The target is growth-regulated alpha protein from sheep (Ovis aries).

Target sequence: APVVNELRCQCLQTVQGIHLKNMQSVKVTPPGPHCGQTEVIATLKTGQEVCLNPAAPMVKKIIDKMLNQASSN

Starting antibody Fv, with heavy (HC) and light (LC) chains each numbered sequentially: VH: EVQLVESGAEVKKPGSSVKVSCKASGDSLRDFGISWVRQAPGQGLEWMGGIIHLFDLTNYAQKFQGRVTITADESTSTAYMELSSLRSEDTAVYYCARLTQKDDEIFDTPFYMDVWGQGTTVTVSS VL: QSALTQPASVSGSLGQSVTISCTGSSSDFSNGYGLSWYQQHPGKAPNLMIYDNKRSSGVSNRFSGSKSGNTASLTISGLQAEDEADYYCSSSSGDFDSVFGGGTKLTVL

A model of the two together, with the target as the first chain:
Amino acid sequence: APVVNELRCQCLQTVQGIHLKNMQSVKVTPPGPHCGQTEVIATLKTGQEVCLNPAAPMVKKIIDKMLNQASSN
Amino acid sequence: EVQLVESGAEVKKPGSSVKVSCKASGDSLRDFGISWVRQAPGQGLEWMGGIIHLFDLTNYAQKFQGRVTITADESTSTAYMELSSLRSEDTAVYYCARLTQKDDEIFDTPFYMDVWGQGTTVTVSS
Amino acid sequence: QSALTQPASVSGSLGQSVTISCTGSSSDFSNGYGLSWYQQHPGKAPNLMIYDNKRSSGVSNRFSGSKSGNTASLTISGLQAEDEADYYCSSSSGDFDSVFGGGTKLTVL
């Protein structure tokens, strides 16, 4: 498999943290053939999309929760 | 205006479980979290854990890990705290509180507890 | 969980000022953590007074909060009888992990 294809990653910049009142949803995309990094994209209630920092404490918890849901029996 | 109303007082025997409810009115549980805090007679406030329902994320204080379960039901706007294997030292008033963030920050802001329930007295005696 | 240290009690006379301290670890006072203060009268639920350096809605401007290093301070000026209560500081992170100080009983003389 390719080592890293960073040019196809959607998130070039990230913001820190999450403000709950502005959030509509969040999507976690695990590493894959076109991006070697986990990407976390939030949709705000305005419709704007922003990339969240995967290393932020709450975002780490969101990643763990959502990827573990995919592995449930 | 958000209000939190907790379920009524409970008397329990050691070894049993208690489940306290916290109904939120005025706002959606998607917009804030719920924290649970207890206070034994004559003692200080002790954080037990909380939930951010939008992401179904829970946190528990280490002291209560394994005995506490915090859940929420968006359709009824109600959060729950269940404490199992009760002991006499679990006798306390149990509060729920709204976890929210400052309005002037968009991301990565800390939480604080701005609205509190009236408290639920749980008495554990044989 | 880090511990927050508060004096067990403080006292002051009507009309004077008092300061209640809250000391914690460097992580409790780092970026991404918030410090807040709660007032609790006997038999009542706690009431949020200060979050960071801002007063909660409806809280008198006699209450102010500050922090320096690993210590936060709640200052109450112009003490009134109704200020007699227990006061708790709390530290919360961006992942909503929280801890309370041991509480300070304020007596108004």

All structures and binding outcomes here are computed predictions, not assay measurements.

## Step 1: HC 101, 105 and 108

The first mutations are HC Q101D + E105G + D108E, in CDR-H3. HC Q101 rests against target H19 and hydrogen-bonds to the backbone of target I18 and L20. The backbones of HC E105 and D108 bond to target H19 and Q16, respectively.

The set is computed to be slightly favorable and becomes the running best. HC D101 bonds to target H19 and the L20 backbone, HC G105 only grazes the target, and HC E108 lies against target Q16. The backbone bond from HC I106 moves from target H19 to I18. The loop may sit better, though no single mutation can be credited.

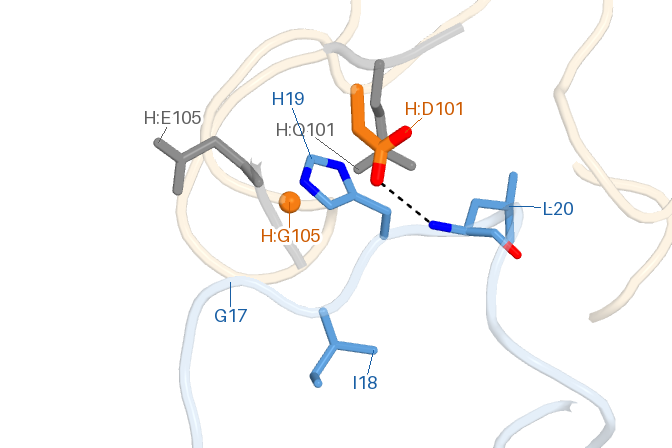
HC Q101D + E105G beside target G17 to L20, with old side chains gray, new ones orange and target residues blue. Each close-up shows one of several predicted models, with close polar atoms joined by dashes; some don't hold up in repeat predictions, and the text doesn't count them.

## Step 2: HC 31, 104 and 108

Next comes HC D31E + D104N + E108T. HC D31, in CDR-H1, touches target K21 and forms a salt bridge with K45. HC D104 skims target G17 and H19, and HC E108 meets target Q16.

The computed effect is neutral, so the running best stands. HC E31 keeps the salt bridge, HC N104 stays peripheral and HC T108 still meets target Q16. The replacements apparently do the same jobs.

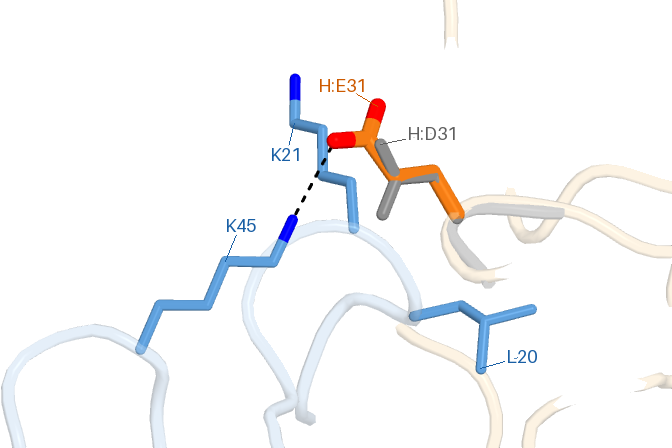
HC D31E with target L20, K21 and K45.

## Step 3: HC 105 and LC 93

HC G105W + LC S93D replaces a glycine that brushes target G17 to H19 and a CDR-L3 serine with no lasting contact.

The pair is computed to be unfavorable and is dropped. HC W105 reaches target Q16, while LC D93 finds no partner. HC I106 loses its bond to target I18, and both HC I106 and L54 leave target L20. The bulky indole may displace the loop.

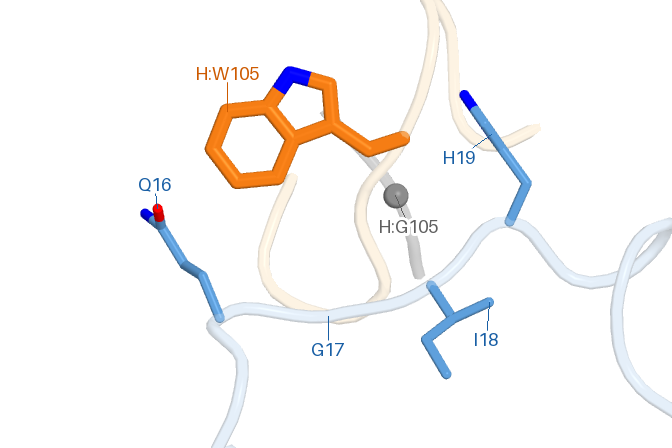
HC G105W with target Q16 to H19.

## Step 4: HC 105 and 108

HC G105W + E108L changes the same glycine along with the glutamate beside target Q16.

This pair is computed to be unfavorable too, and is discarded. HC L108 touches target Q16 and M58, but the tryptophan hardly engages. The bonds from HC D101 and I106 to the target backbone disappear. Both tryptophan variants lose the bond to target I18, suggesting that bulk at HC 105 disturbs backbone pairing.

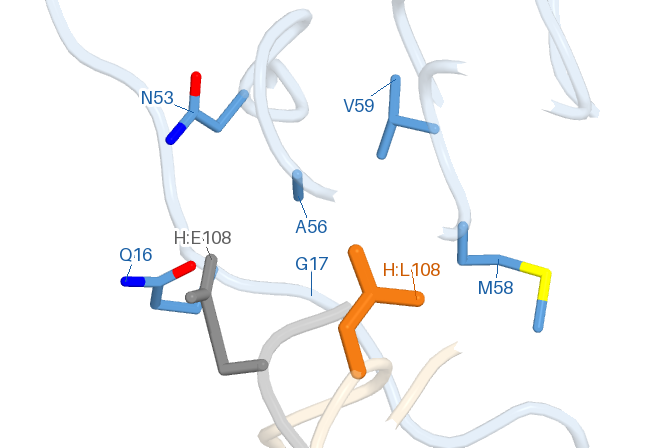
HC E108L with target Q16, M58 and nearby residues.

## Step 5: HC 31 and LC 94

HC D31N + LC G94P alters the aspartate paired with target K45 and a CDR-L3 glycine that grazes target P57 and M58.

Computed to be slightly favorable, both mutations enter the running best. HC N31 holds target K45 through a hydrogen bond, and LC P94 settles against target P57. Proline adds nonpolar surface and restricts the backbone, either of which could help.

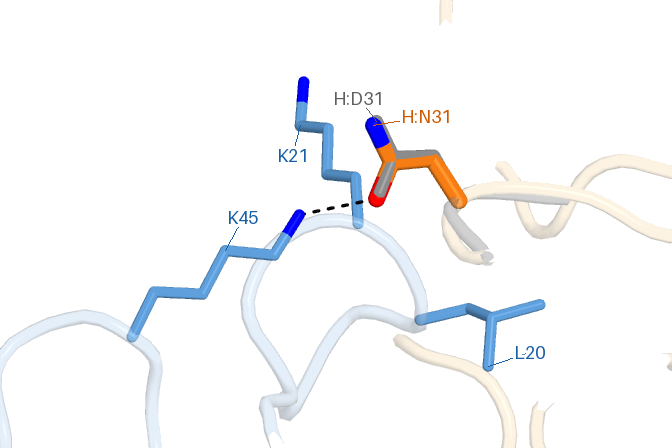
HC D31N with target L20, K21 and K45.

## Step 6: HC 55 and 101

In HC F55Y + D101I, the original CDR-H2 phenylalanine sits among target L20, M23, V26 and I62, and the aspartate bonds to target H19 and L20.

The change is computed to be strongly unfavorable and is rejected. No reliable binding pose emerges, so new contacts cannot be read. A hydroxyl in a nonpolar patch could be costly, as could losing the aspartate's hydrogen bonds.

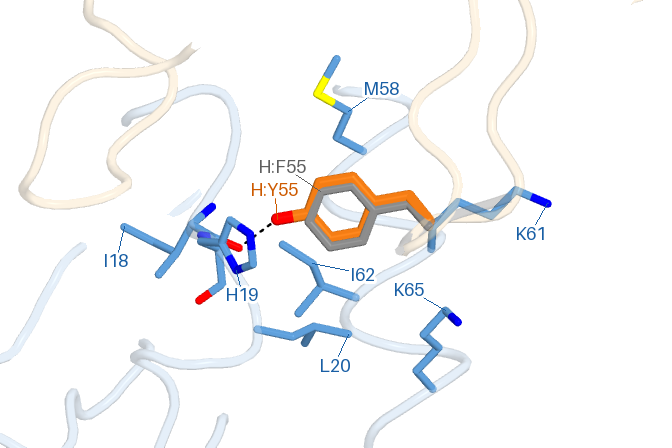
HC F55Y near target L20, M58 and I62, with the old binder overlaid on the new pose.

## Step 7: HC 110 and LC 95

HC P110G + LC D95I replaces a CDR-H3 proline without stable target contact and an aspartate that touches target P57 and forms a salt bridge with K61.

The result is computed to be slightly favorable and is carried forward. LC I95 lies against target P57 and K61, HC G110 stays clear, and HC N59 loses its bond to target K61. Isoleucine may suit the proline ring and lysine's hydrocarbon stem, but the contacts do not clearly explain the gain.

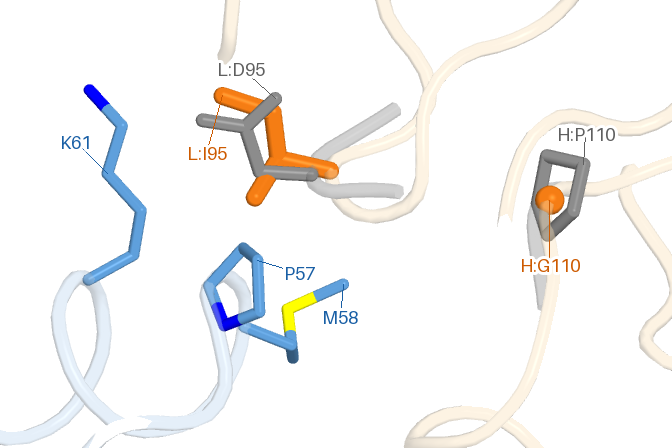
LC D95I + HC P110G with target P57, M58 and K61.

## Step 8: HC 101 and 106

HC D101M + I106Y changes the aspartate bonded to target H19 and L20, and an isoleucine that touches target L20 and pairs with the I18 backbone.

Predicted binding is about unchanged, and neither mutation is kept. HC M101 lies against target H19 and L20, retaining its backbone bond to H19, while HC Y106 hydrogen-bonds to target Q16. These contacts may offset the lost bonds.

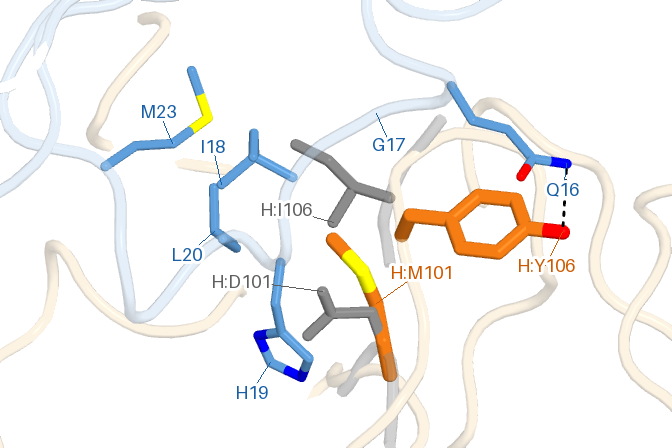
HC D101M + I106Y with target Q16 to L20 and M23.

## Step 9: HC 31 and LC 95

HC N31Q + LC I95M lengthens two side chains. The asparagine contacts target K21 and K45, and the isoleucine target P57 and K61.

The combination is computed to be unfavorable and is set aside. HC Q31 gains a backbone bond to target K21 but no longer bonds to K45, and LC M95 adds target M58. Elsewhere, HC D56 loses its salt bridge and backbone bond to target K65, which may outweigh the additions.

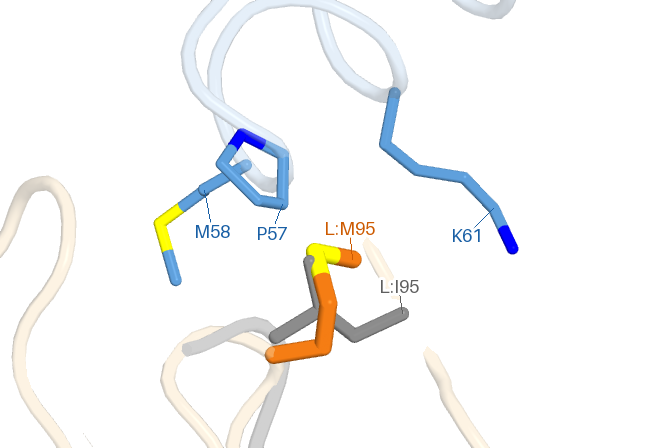
LC I95M with target P57, M58 and K61.

## Step 10: Aspartates at HC 31 and LC 95

HC N31D + LC I95D restores two starting residues, replacing the asparagine bonded to target K45 and the isoleucine against target P57 and K61.

The reversal is computed to be neutral, leaving the running best in place. Salt bridges to target K45 and K61 return. They seem to offer little net benefit, perhaps because exposed charges are already well served by water.

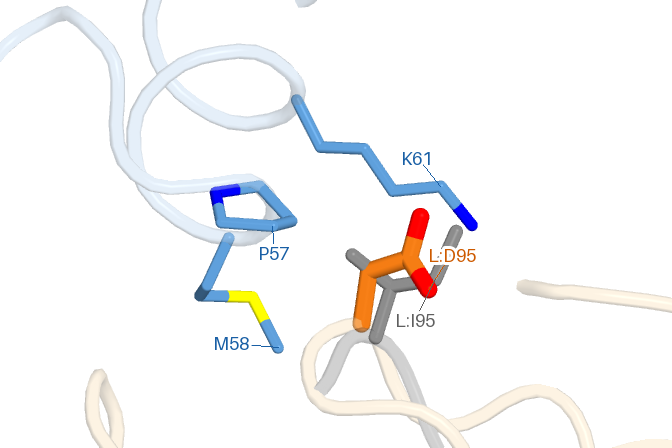
LC I95D with target P57, M58 and K61.

## Step 11: HC 28, HC 111 and LC 34

Of the residues changed in HC S28T + HC F111L + LC G34S, only the CDR-H3 phenylalanine consistently touches the target, at M58.

The trio makes no appreciable computed difference and is not retained. None of the new residues engages the target, and LC F96 also leaves target M58. The ring at HC 111 appears dispensable.

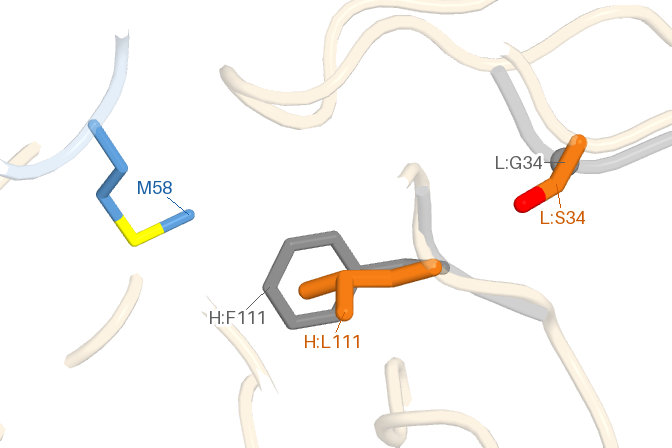
HC F111L + LC G34S with target M58.

## Step 12: LC 94 to 96

LC P94Y + I95E + F96Y rewrites a CDR-L3 stretch in which proline meets target P57, isoleucine meets P57 and K61, and phenylalanine meets M58.

This is computed to be strongly unfavorable, and the running best stays. LC Y94 still touches target P57, LC E95 keeps only target K61, and LC Y96 touches target M58 and K61. Added bulk and polarity may suit this patch poorly, although such modest contact changes hardly explain so large a drop.

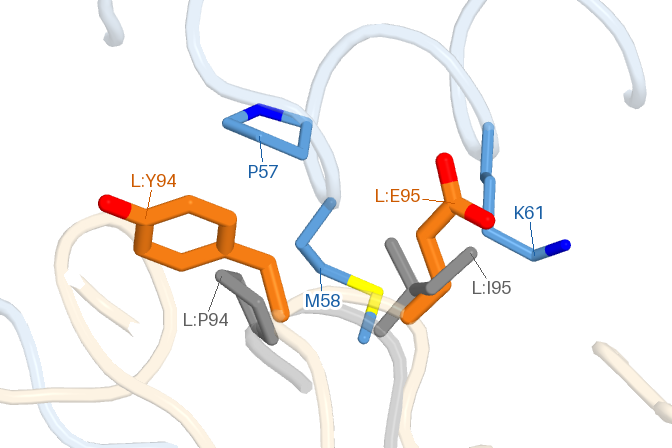
LC P94Y + I95E with target P57, M58 and K61.

## Step 13: HC 101 and LC 94

HC D101A + LC P94I replaces the aspartate bonded to target H19 and L20 and the proline against target P57.

The pair is computed to be strongly unfavorable and is abandoned. LC I94 still meets target P57, but HC A101 makes no lasting contact. Alanine is probably too short to engage target H19, though losing the proline may contribute.

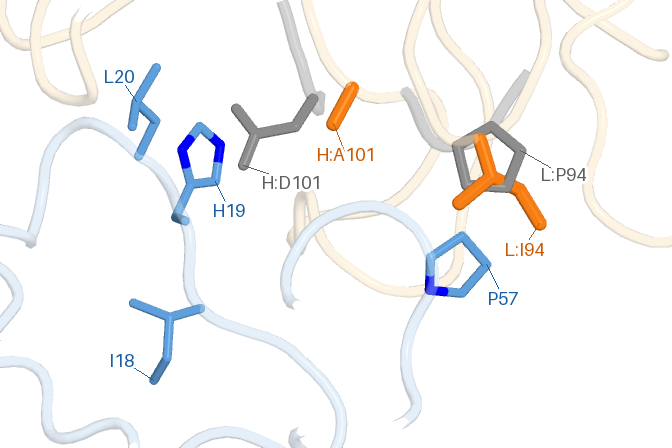
HC D101A + LC P94I with target I18, H19, L20 and P57.

## Step 14: HC 111 and LC 31

HC F111L + LC N31G changes the phenylalanine on target M58 and a CDR-L1 asparagine with no regular target partner.

The effect is computed to be slightly favorable, giving a new running best. Neither new residue holds a target contact, and HC D56 loses its backbone bond to target K65. The contacts leave the gain unexplained.

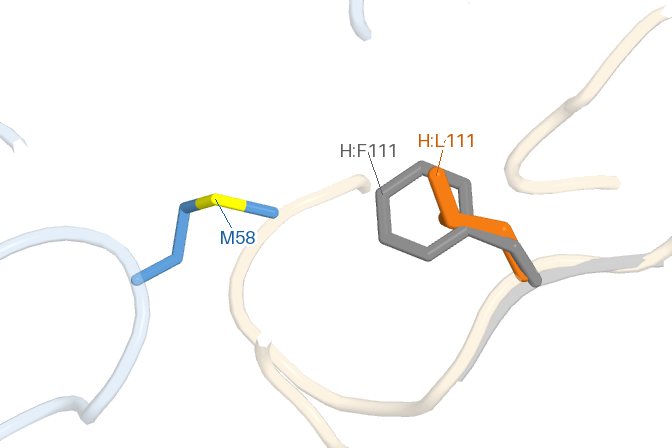
HC F111L with target M58.

## Step 15: HC 52 and 107

HC I52Y + F107M alters two hydrophobic residues. HC I52, in CDR-H2, touches target L20 and M58, while HC F107 nestles among target I18, M23, L52, M58, V59 and I62.

Computed to be strongly unfavorable, the pair is dropped. The binder can no longer be placed with confidence. Tyrosine may crowd the interface, or flexible methionine may fill the hydrophobic site less well than a ring.

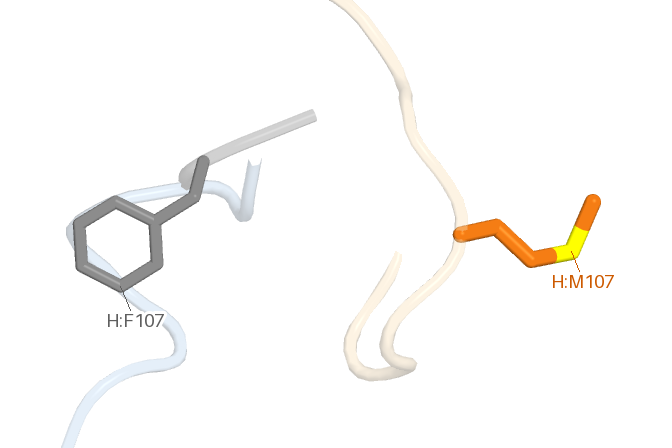
HC F107M, with the old binder overlaid on the new pose and no target residue drawn.

## Step 16: HC 101 and LC 95

HC D101A + LC I95D replaces the aspartate bonded to target H19 and L20 and the isoleucine beside target P57 and K61.

The outcome is computed to be strongly unfavorable, and neither mutation is kept. HC A101 scarcely reaches target H19, and HC I106 loses its bond to target I18. LC D95 touches the same residues as the isoleucine, without a salt bridge. Since LC I95D is tolerated in step 10 and both alanine variants fare badly, HC D101A is the likelier cause.

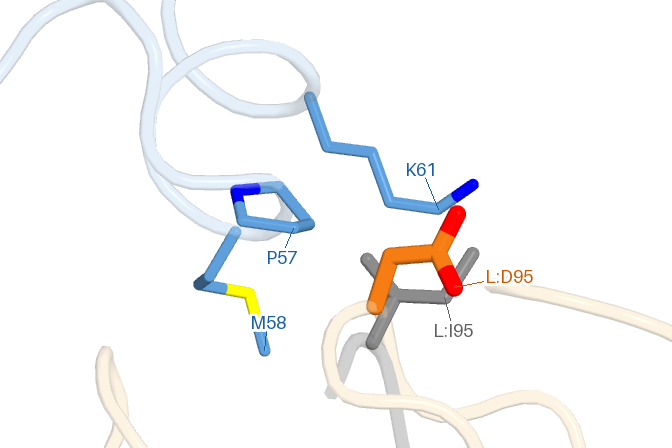
LC I95D with target P57, M58 and K61.

## What the predictions favor

The overall best design comes from step 14 and carries HC D31N + Q101D + E105G + D108E + P110G + F111L and LC N31G + G94P + D95I. Its slight gains add up to far better predicted binding than the start, with a confidently modelled interface.

Final sequence: VH: EVQLVESGAEVKKPGSSVKVSCKASGDSLRNFGISWVRQAPGQGLEWMGGIIHLFDLTNYAQKFQGRVTITADESTSTAYMELSSLRSEDTAVYYCARLTDKDDGIFETGLYMDVWGQGTTVTVSS VL: QSALTQPASVSGSLGQSVTISCTGSSSDFSGGYGLSWYQQHPGKAPNLMIYDNKRSSGVSNRFSGSKSGNTASLTISGLQAEDEADYYCSSSSPIFDSVFGGGTKLTVL

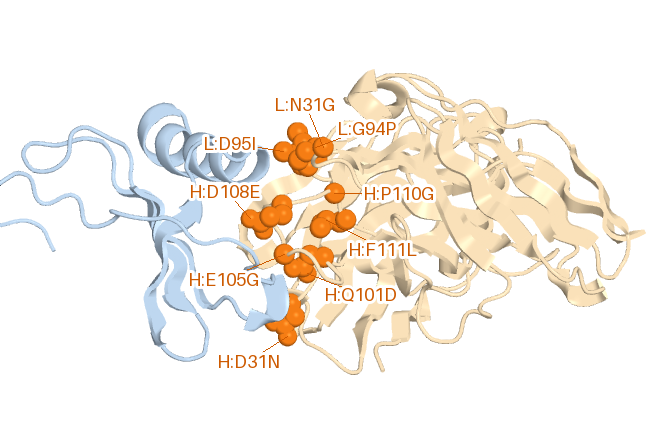
The final complex, with the target pale blue, the binder pale orange and mutated side chains as orange spheres.

The predictions favor hydrophobic cover for the target surface around L20, M23, M58 and I62, supplied by phenylalanines at HC 55 and 107 and aliphatic residues at HC 52, 54 and 106. LC P94, I95 and F96 extend that cover around target P57. HC 101 needs a side chain that engages target H19 and L20: aspartate serves, and methionine is tolerated alongside HC Y106. Glycine at HC 105 accommodates backbone pairing between HC I106 and target I18.

Polar residues meet the target's lysines, with HC N31, N59 and D56 pairing with target K45, K61 and K65, respectively. Adding salt bridges at K45 and K61 brings no predicted gain.

The predictions argue most consistently against alanine at HC 101 and tryptophan at HC 105. Tyrosines at HC 52, HC 55, LC 94 and LC 96 also warrant caution, although each is tested only alongside other mutations.